# Refining a minibinder against nicotinamidase

A tryptophan in a loop is the most distinctive residue of this site on nicotinamidase from Actinomycetes. The site also takes in a largely nonpolar strand, a helix, and loops that mix aromatic and charged side chains. The binder is a 70-residue miniprotein.

Target sequence: MAKALIIVDVQNDFCAGGALATDRGAKVASLISEYVEDNHHRYEAVVATQDWHIDPGAHFSDTPDFVDSWPVHCVANTEGAEIHPNLDTDYIEAYFRKGRYEAAYSGFEGLQAPRNRS

Starting binder: EFLMTLKEFANYPSDRFIKFKDYIVVLNLDEKGLIVSYEVIRFSAESDGYKIYKNLSFEELEKKLKELSR

The two are predicted to dock like this:
């Protein structure tokens, strides 16, 4: 029996000062770091996920309603998409980025829909 | 095998779990690399502690994450 630990989207845009900030995100990142430092030996793998948007279409809006559309956040290769510095990454062996085009992982055709009009 | 299982989980659409992330997820795997159960560890900035929810099915994991994300 093996265990894997998945750290979920501990990114700047979900913490104080970010596009989708929460009040306690930075503190939670520190608590996760402490847990991992003390417990990484119990896990076969410690990995992280990241929201990583390249062209998510109408999901982004300059006038978001926070129901169907959101402010620009976790844009690929920007500070907002980076792991928050309070998270200790020393024990993280892999990163799984998601949300590029919806079809980036399993259906390539979905990602091409916005570009097929060009 | 083991990394393929992690990749499949990481590709699961996290939009269903709401954007606030005060938790981490544990996968319990059998000898073949198949997921047997899930755990959620939720951190509390107020208490500096955490609580572990163990032995969750996938459906129970989804329900728990929605509950914790409110």
């Amino acid at each position: 029996m093996a265990k894997a630990l998945i750290i979920v989207d501990v990114q700047n845009d979900f913490c104080a000062g970010g596009a989708l900030a929460t009040d306690r995100g930075a503190k939670v990142a520190s608590l996760i770091s402490e847990y991992v430092e003390d417990n990484h030996h119990r896990y076969e793998a410690v990995v992280a996920t990241q929201d990583w948007h390249i062209d998510p279409g109408a999901h982004f809006s300059d006038t978001p309603d926070f129901v169907d559309s959101w402010p620009v956040h976790c844009v690929a290769n920007t500070e907002g998409a980076e792991i928050h510095p309070n998270l200790d990454t020393d024990y993280i062996e892999a990163y799984f980025r998601k949300g590029r085009y919806e079809a980036a992982y399993s259906g390539f055709e979905g990602l091409q829909a916005p570009r097929n009009r060009s | 095998e083991f990394l393929m299982t992690l990749k499949e989980f990481a590709n699961y659409p996290s939009d269903r779990f709401i954007k606030f992330k005060d938790y981490i997820v544990v996968l319990n795997l059998d000898e073949k690399g198949l997921i047997v159960s899930y755990e959620v560890i939720r951190f509390s900035a107020e208490s500096d502690g955490y609580k572990i929810y163990k032995n969750l099915s996938f459906e129970e994991l989804e329900k728990k994450l929605k509950e914790l994300s409110r």

Every structure and effect on binding below is computed, so each is a plausible estimate rather than a measurement.

At the start, the binder's first strand forms backbone hydrogen bonds with target Ala2, Ala4 and Ile6. Its first helix rests against target Val47 and Phe96, and the loop that follows reaches target Asp9 and Asp51. Its second strand covers the target helix bearing Leu31, Ile32 and Tyr35.

Each design is made from, and compared with, the current lead, which is initially the starting binder. Residues belong to the binder unless marked as the target's.

## 1. Ile24 to Thr

Against the current lead, Ile24 to Thr likely ties on binding. From the first strand, isoleucine touches target Leu5, Ile7, Ile32 and Tyr35. The smaller, more polar threonine retains only target Ile7 and Ile32. Both side chains branch at the beta carbon, a shape that suits strands and may explain the tolerance. The replacement is not kept.

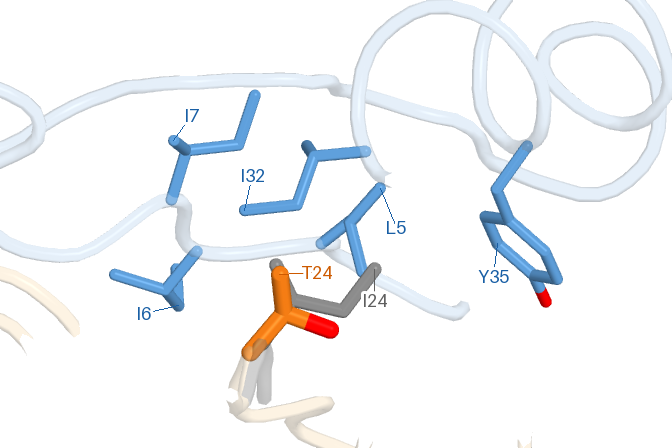
Ile24 to Thr, with the old side chain gray, the new one orange, and target Leu5, Ile6, Ile7, Ile32 and Tyr35 blue. Only one of the repeated predictions is pictured each time, with dashes for its possible hydrogen bonds; the text follows the consensus of the predictions, so the two can differ.

## 2. Asp30 to Glu

Asp30 to Glu gives no predicted change in binding. Neither acid makes a lasting contact with the target from this first-strand position, so extra length with the same charge presumably has little to act on. The lead stands.

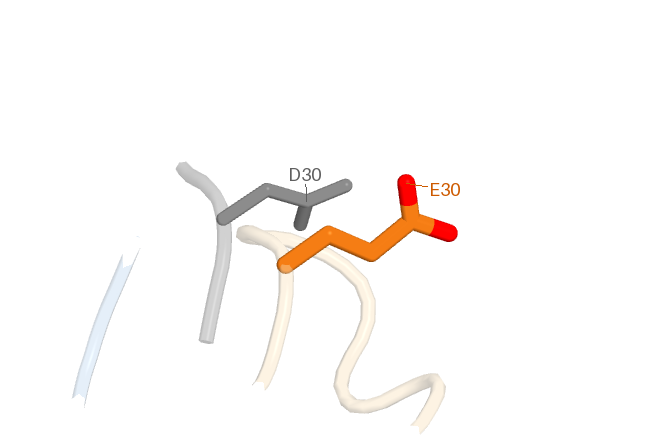
Asp30 to Glu, with no target residue near enough to show.

## 3. Leu29 to Phe

For this binder, Leu29 to Phe is predicted to be binding-neutral. This first-strand residue keeps its backbone hydrogen bond to target Ala2, and the ring adds contact with target Ala2 and Ala4. Covering these small side chains brings no evident benefit, and leucine stays.

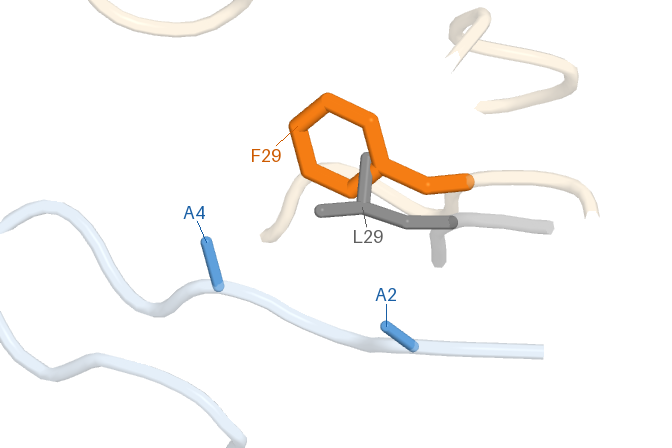
Leu29 to Phe beside target Ala2 and Ala4.

## 4. Val25 to Ala

Changing Val25 to Ala has no net effect on computed binding. In the first strand, both residues hydrogen-bond to target Ile6 through the backbone, which probably explains why the side chain can be trimmed. The lead is unchanged.

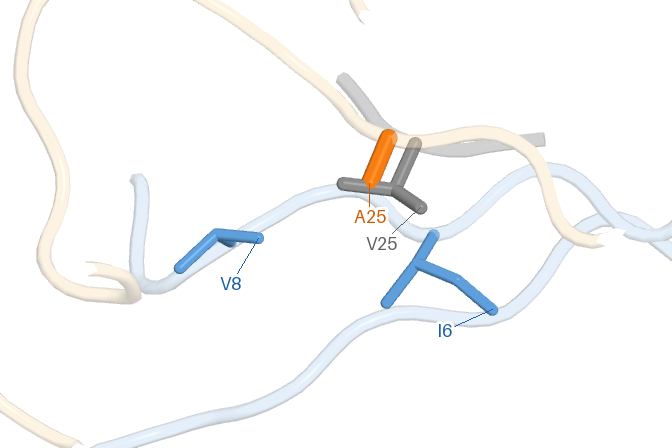
Val25 to Ala near target Ile6 and Val8.

## 5. Ser14 to Arg

Ser14 to Arg leaves the binder's predicted hold on the target as it was. Serine, in the first helix, touches and hydrogen-bonds to target Lys98. Arginine, whose positive charge is a poor match for lysine, finds no stable partner, and the binder shifts. The serine bond appears dispensable, but the replacement is not adopted.

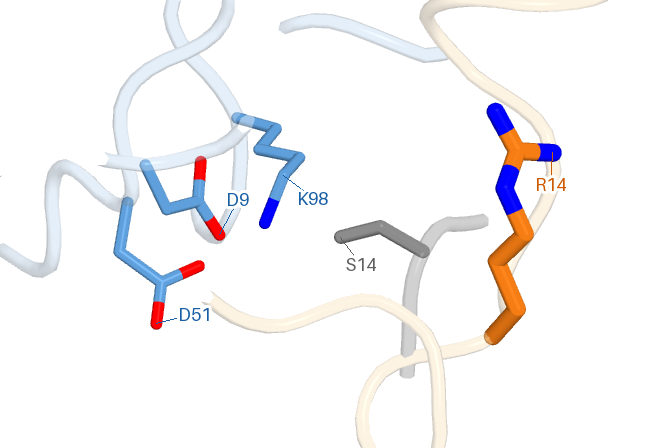
Ser14 to Arg with target Asp9, Asp51 and Lys98.

## 6. Lys19 to Ser

Against the current lead, Lys19 to Ser likely ties on binding. This loop lysine forms a salt bridge with target Asp51 and a hydrogen bond to target His73. With the binder repositioned, serine instead hydrogen-bonds to target Asp9 and touches target Phe14. One set of polar contacts may compensate for the other. Lysine stays in the lead.

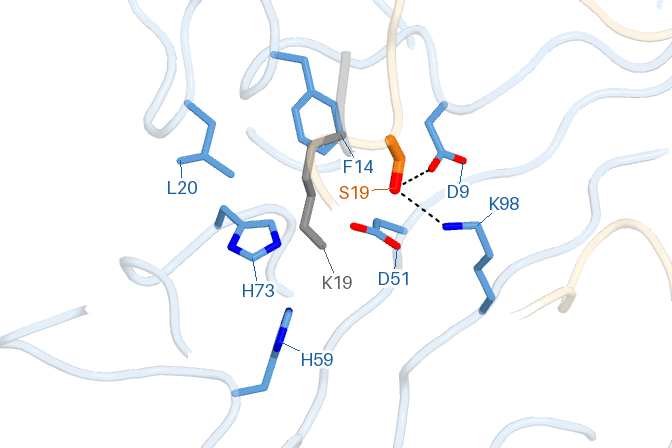
Lys19 to Ser among target Asp9, Phe14, Asp51 and His73.

## 7. Leu29 to Trp

Leu29 to Trp gives a binder predicted to be worse. The backbone bond to target Ala2 survives, and the indole lies against that residue without the contact to target Ala4 that phenylalanine makes. No lost contact explains the decline from leucine, though tryptophan may be too bulky here. It is discarded.

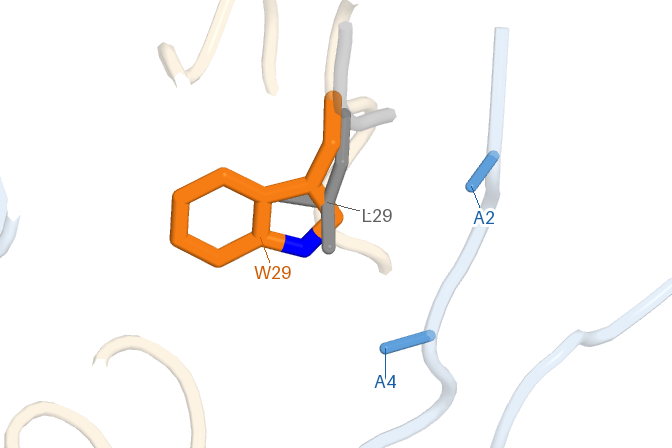
Leu29 to Trp beside target Ala2 and Ala4.

## 8. Phe9 to Val, Phe43 to Tyr and Glu46 to Ala

For this binder, combining Phe9 to Val, Phe43 to Tyr and Glu46 to Ala is predicted to hinder binding severely. In the second strand, Phe43 lies against target Leu31, Ile32 and Tyr35, whereas tyrosine retains only the leucine. Val9, in the first helix, still reaches target Ile6, and loop residue 46 loses a glancing contact with target Arg24.

The binder shifts. Tyr50 gains a hydrogen bond to the backbone of target Leu31, but Ala45 leaves target Arg24 and Lys27, and Asp48 loses its salt bridge to that lysine. A hydroxyl may fit poorly against the nonpolar helix face, although no single replacement can be blamed. None is kept.

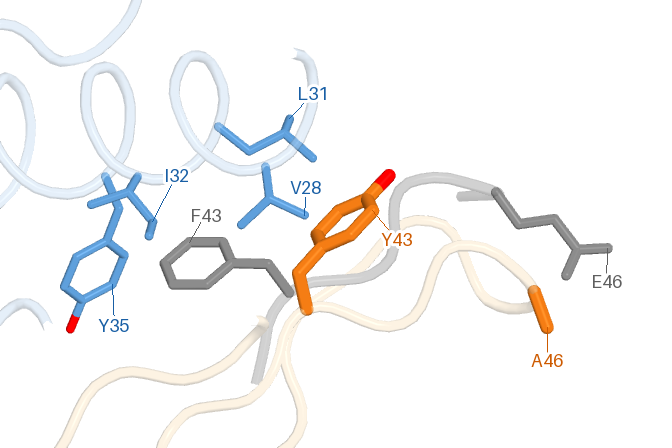
Phe43 to Tyr and Glu46 to Ala with target Val28, Leu31, Ile32 and Tyr35.

## 9. Asp22 to Glu, Leu29 to Ile and Tyr50 to Phe

The binder receives Asp22 to Glu, Leu29 to Ile and Tyr50 to Phe, with no net effect on modelled binding. Each conservative replacement preserves its contact: loop residue 22 with target Val28, the backbone of residue 29 with target Ala2, and third-strand residue 50 with target Tyr35. Arg16 gains a salt bridge to target Asp68 and a hydrogen bond to the backbone of target Val67, without evident advantage. The lead stands.

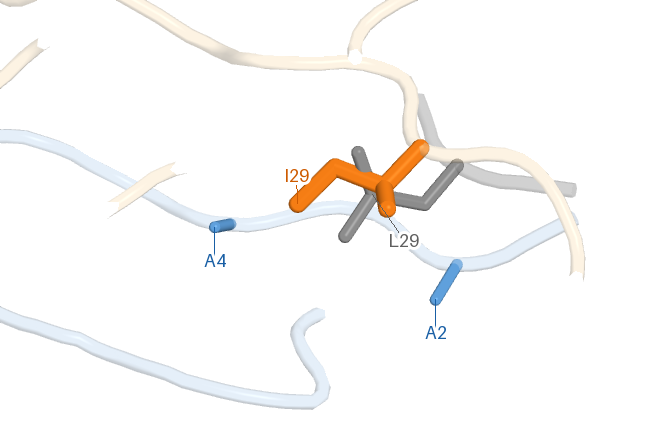
Leu29 to Ile beside target Ala2 and Ala4.

## 10. Ala10 to Asp

Ala10 to Asp leaves the predicted hold unchanged. Alanine, in the first helix, touches target Phe96. After a shift of the binder, aspartate meets target Ser106 and Phe108 and hydrogen-bonds to the backbone of target Gly107. Leu3 picks up target Phe96 as Lys7 releases it, so gains and losses plausibly cancel. Alanine stays.

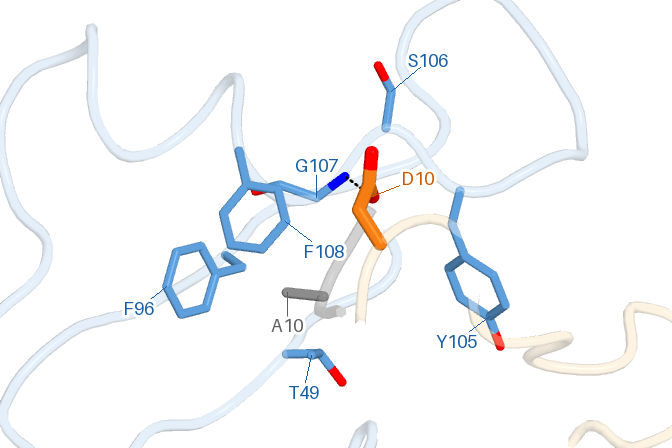
Ala10 to Asp with target Phe96, Ser106, Gly107 and Phe108.

## 11. Leu6 to Arg, Leu29 to Phe and Phe43 to Glu

Against the current lead, the combination of Leu6 to Arg, Leu29 to Phe and Phe43 to Glu likely loses heavily on binding. The binder cannot be placed reliably, so its new contacts are unknown. In the lead, first-helix Leu6 touches target Ala4, Val47 and Phe96, while Phe43 covers the target helix. Since Phe29 alone is tolerated, the likely cause is one or both charges, which are costly to bury against nonpolar surfaces. The design is dropped.

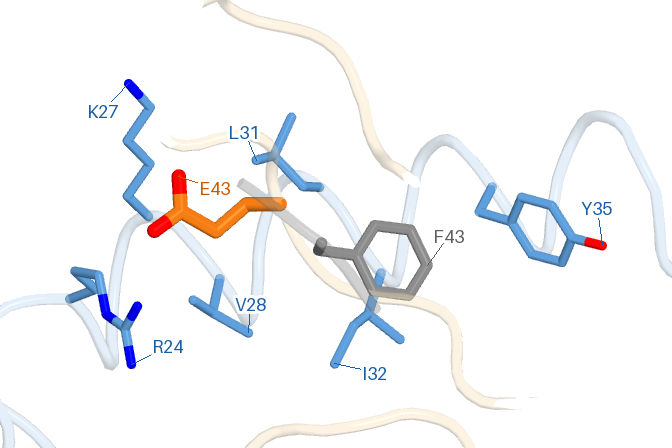
Phe43 to Glu with target Val28, Leu31, Ile32 and Tyr35.

## 12. Asp22 to Tyr

Asp22 to Tyr gives a binder predicted to be better. The loop aspartate touches only target Val28. Tyrosine keeps that contact, extends over target Thr22 and Arg24, and hydrogen-bonds to the backbone of target Asp23 and Arg24. Elsewhere, Phe43 gains target Val28, Phe20 gains target Cys15, and Asp15 hydrogen-bonds to target His59, while Leu6 leaves target Ala4.

Tyrosine offers both a broad ring and a polar tip, which probably suits this target loop. Glutamate, in design 9, finds no new partner there. This design becomes the current lead.

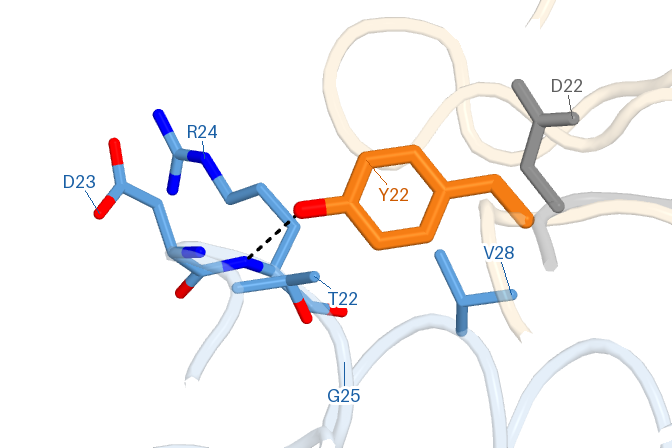
Asp22 to Tyr with target Thr22, Asp23, Arg24, Gly25 and Val28.

## 13. Tyr23 to Phe, Leu27 to Lys and Asn28 to Gln

Together, Tyr23 to Phe, Leu27 to Lys and Asn28 to Gln are predicted to hinder binding. All lie in the first strand. Residue 23 loses target Val8, and residue 28 trades a hydrogen bond to target Lys3 for simple contact with target Met1 and Lys3. Lys27 keeps the backbone bond to target Ala4 but brings a charge beside nonpolar target Ile6.

The binder moves, and Lys7 and Ala10 part from target Phe96. Disturbing the strand may therefore unsettle the helix, though the individual effects cannot be separated. The lead stands.

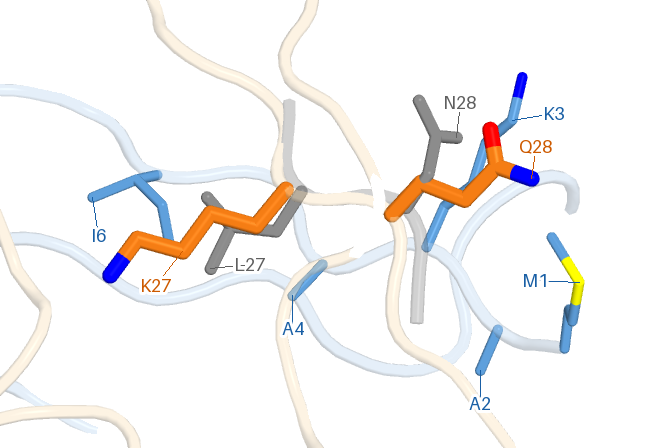
Leu27 to Lys and Asn28 to Gln along target Met1, Lys3, Ala4 and Ile6.

## 14. Pro13 to Leu, Ile18 to Pro and Lys19 to Phe

The binder is changed by Pro13 to Leu, Ile18 to Pro and Lys19 to Phe. No net effect on binding is predicted. In the first helix, Leu13 reaches target Val8, where proline has no regular partner. Loop residue 18 gives up that same valine and only grazes target Asp9.

In the current lead, Lys19 touches target Phe14 and Trp70 besides bonding to target Asp51 and His73. With the binder shifted, Phe19 lies among target Phe14, Leu20, Trp70 and His73, and its backbone bonds to target Asp9. New nonpolar contacts may offset the lost bonds. The design is not kept.

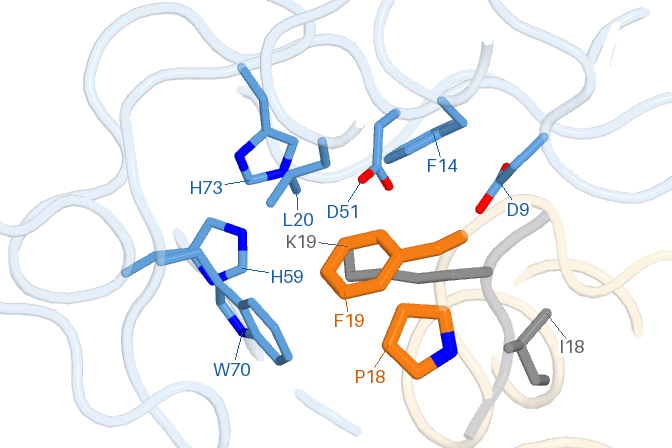
Lys19 to Phe and Ile18 to Pro with target Asp9, Phe14, Leu20, Trp70 and His73.

## 15. Lys19 to Phe

Lys19 to Phe alone leaves the predicted hold looser than the current lead's. The ring touches target Phe14 and Trp70, as lysine already does, but forfeits the salt bridge to target Asp51 and the hydrogen bond to target His73. Asp15 also loses its bond to target His59. Unlike serine in design 6, phenylalanine finds no substitute polar partner, which may explain the cost. The lead is unchanged.

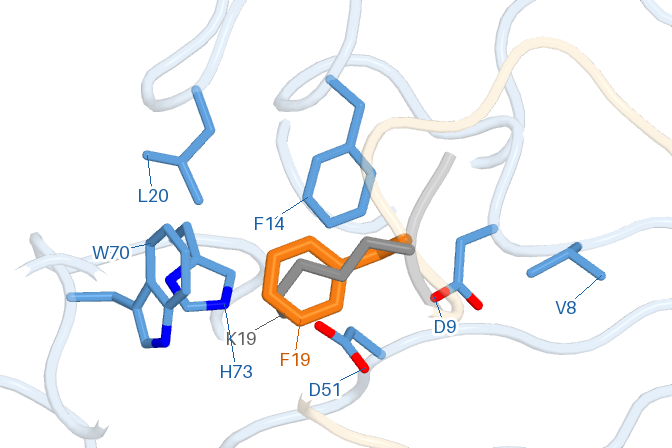
Lys19 to Phe among target Phe14, Asp51, Trp70 and His73.

## 16. Pro13 to Leu, Asp15 to Glu and Lys19 to Phe

Against the current lead, the combination of Pro13 to Leu, Asp15 to Glu and Lys19 to Phe likely wins on binding. The binder resettles, and the previously unengaged position 13 meets target Val8, Thr49 and Lys98. In the same helix, Asp15 bonds to target His59 but sits near the like charge of target Asp51. Glu15 instead hydrogen-bonds to the side chain and backbone of target Ser106. Phe19 nestles among target Phe14, Leu20, Asp51, His59 and Trp70, and Phe9 gains target Phe108.

Because Phe19 alone is unfavorable, its companions may supply the gain themselves or help to seat the ring. Design 14 differs at both positions 15 and 18, so it does not isolate glutamate's part. All three replacements enter the new lead.

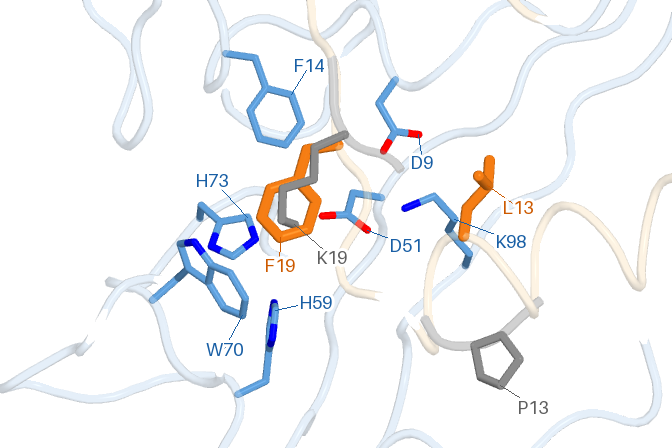
Lys19 to Phe and Pro13 to Leu with target Phe14, Asp51, His59, Trp70 and Lys98.

## 17. Leu27 to Ile

Leu27 to Ile gives a binder predicted to be worse. The backbone bond to target Ala4 remains, but the side chain turns from target Ile6 to that alanine. Despite some gains elsewhere, Phe9 and Tyr12 lose target Phe108, and Leu13 loses target Val8. Branching closer to the backbone seems to disturb how strand and helix fit the target together. Leucine stays.

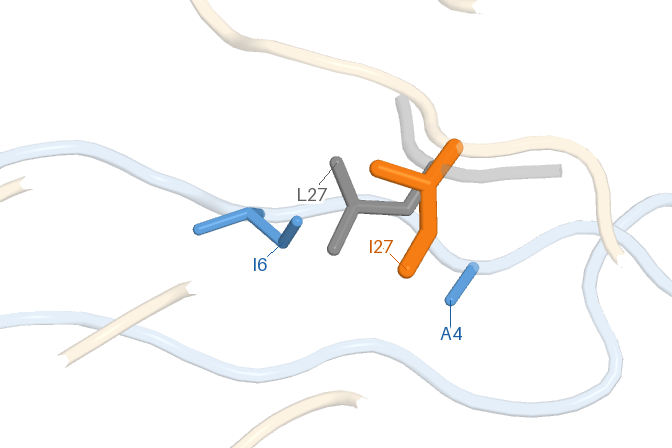
Leu27 to Ile beside target Ala4 and Ile6.

## 18. Phe9 to Ile

For this binder, Phe9 to Ile is predicted to hinder binding. Phenylalanine spans target Ile6 and Phe108, whereas isoleucine merely brushes the former. The binder shifts, Tyr12 leaves target Phe108, and Leu13 leaves target Val8 and Lys98. The ring's reach probably helps to seat the first helix, a reading compatible with design 8, which contains Val9. Phenylalanine stays.

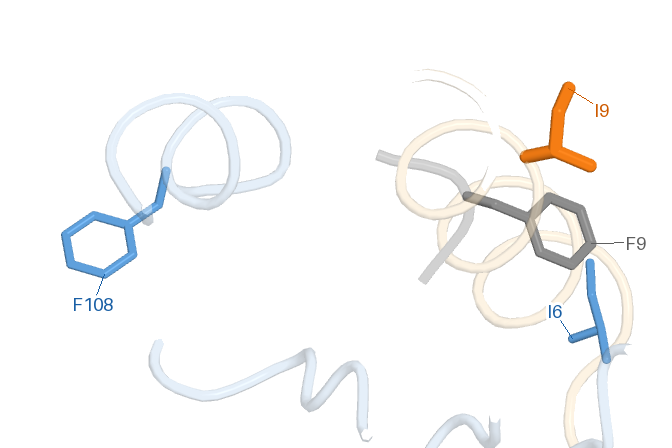
Phe9 to Ile with target Ile6 and Phe108.

## What the target asks of a binder

The best overall is design 16, which carries Pro13 to Leu, Asp15 to Glu, Lys19 to Phe and Asp22 to Tyr. It is predicted to bind far better than the starting binder, and its interface is modelled with confidence.

Final binder: EFLMTLKEFANYLSERFIFFKYYIVVLNLDEKGLIVSYEVIRFSAESDGYKIYKNLSFEELEKKLKELSR

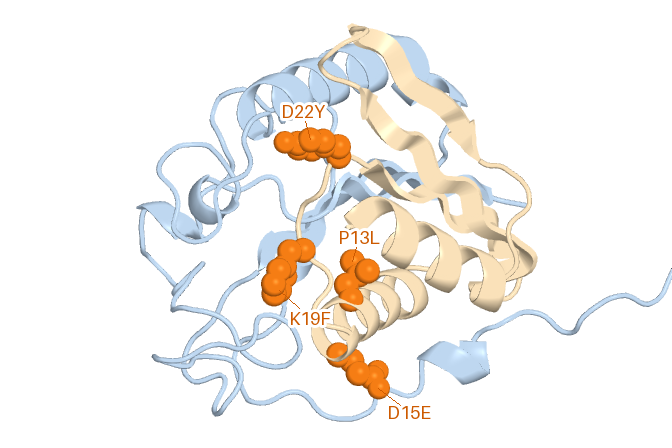
The final complex, with the target pale blue, the binder pale orange, and side chains that differ from the start as orange spheres.

The predictions favor a binder strand whose backbone, at positions 25, 27 and 29, pairs with target Ile6, Ala4 and Ala2. Around it they favor well-fitted nonpolar side chains: Leu27 against target Ile6, Phe9 reaching target Ile6 and Phe108, Leu6 on target Val47 and Phe96, and Phe43 on the target helix from Val28 to Tyr35.

Toward the target's loops, they favor tyrosine at position 22, supplying ring contact and hydrogen bonding around target Arg24. They also favor Leu13, Glu15 and Phe19 as a set, engaging target Val8, Ser106 and Trp70 respectively.

The predictions disfavor isoleucine at 9 or 27, tryptophan at 29, and phenylalanine at 19 on its own. Charges at 6, 27 or 43 and tyrosine at 43 are also suspect, although they appear only alongside other replacements. Positions 10, 14, 24, 25 and 30 tolerate the replacements tried, with no predicted gain in binding.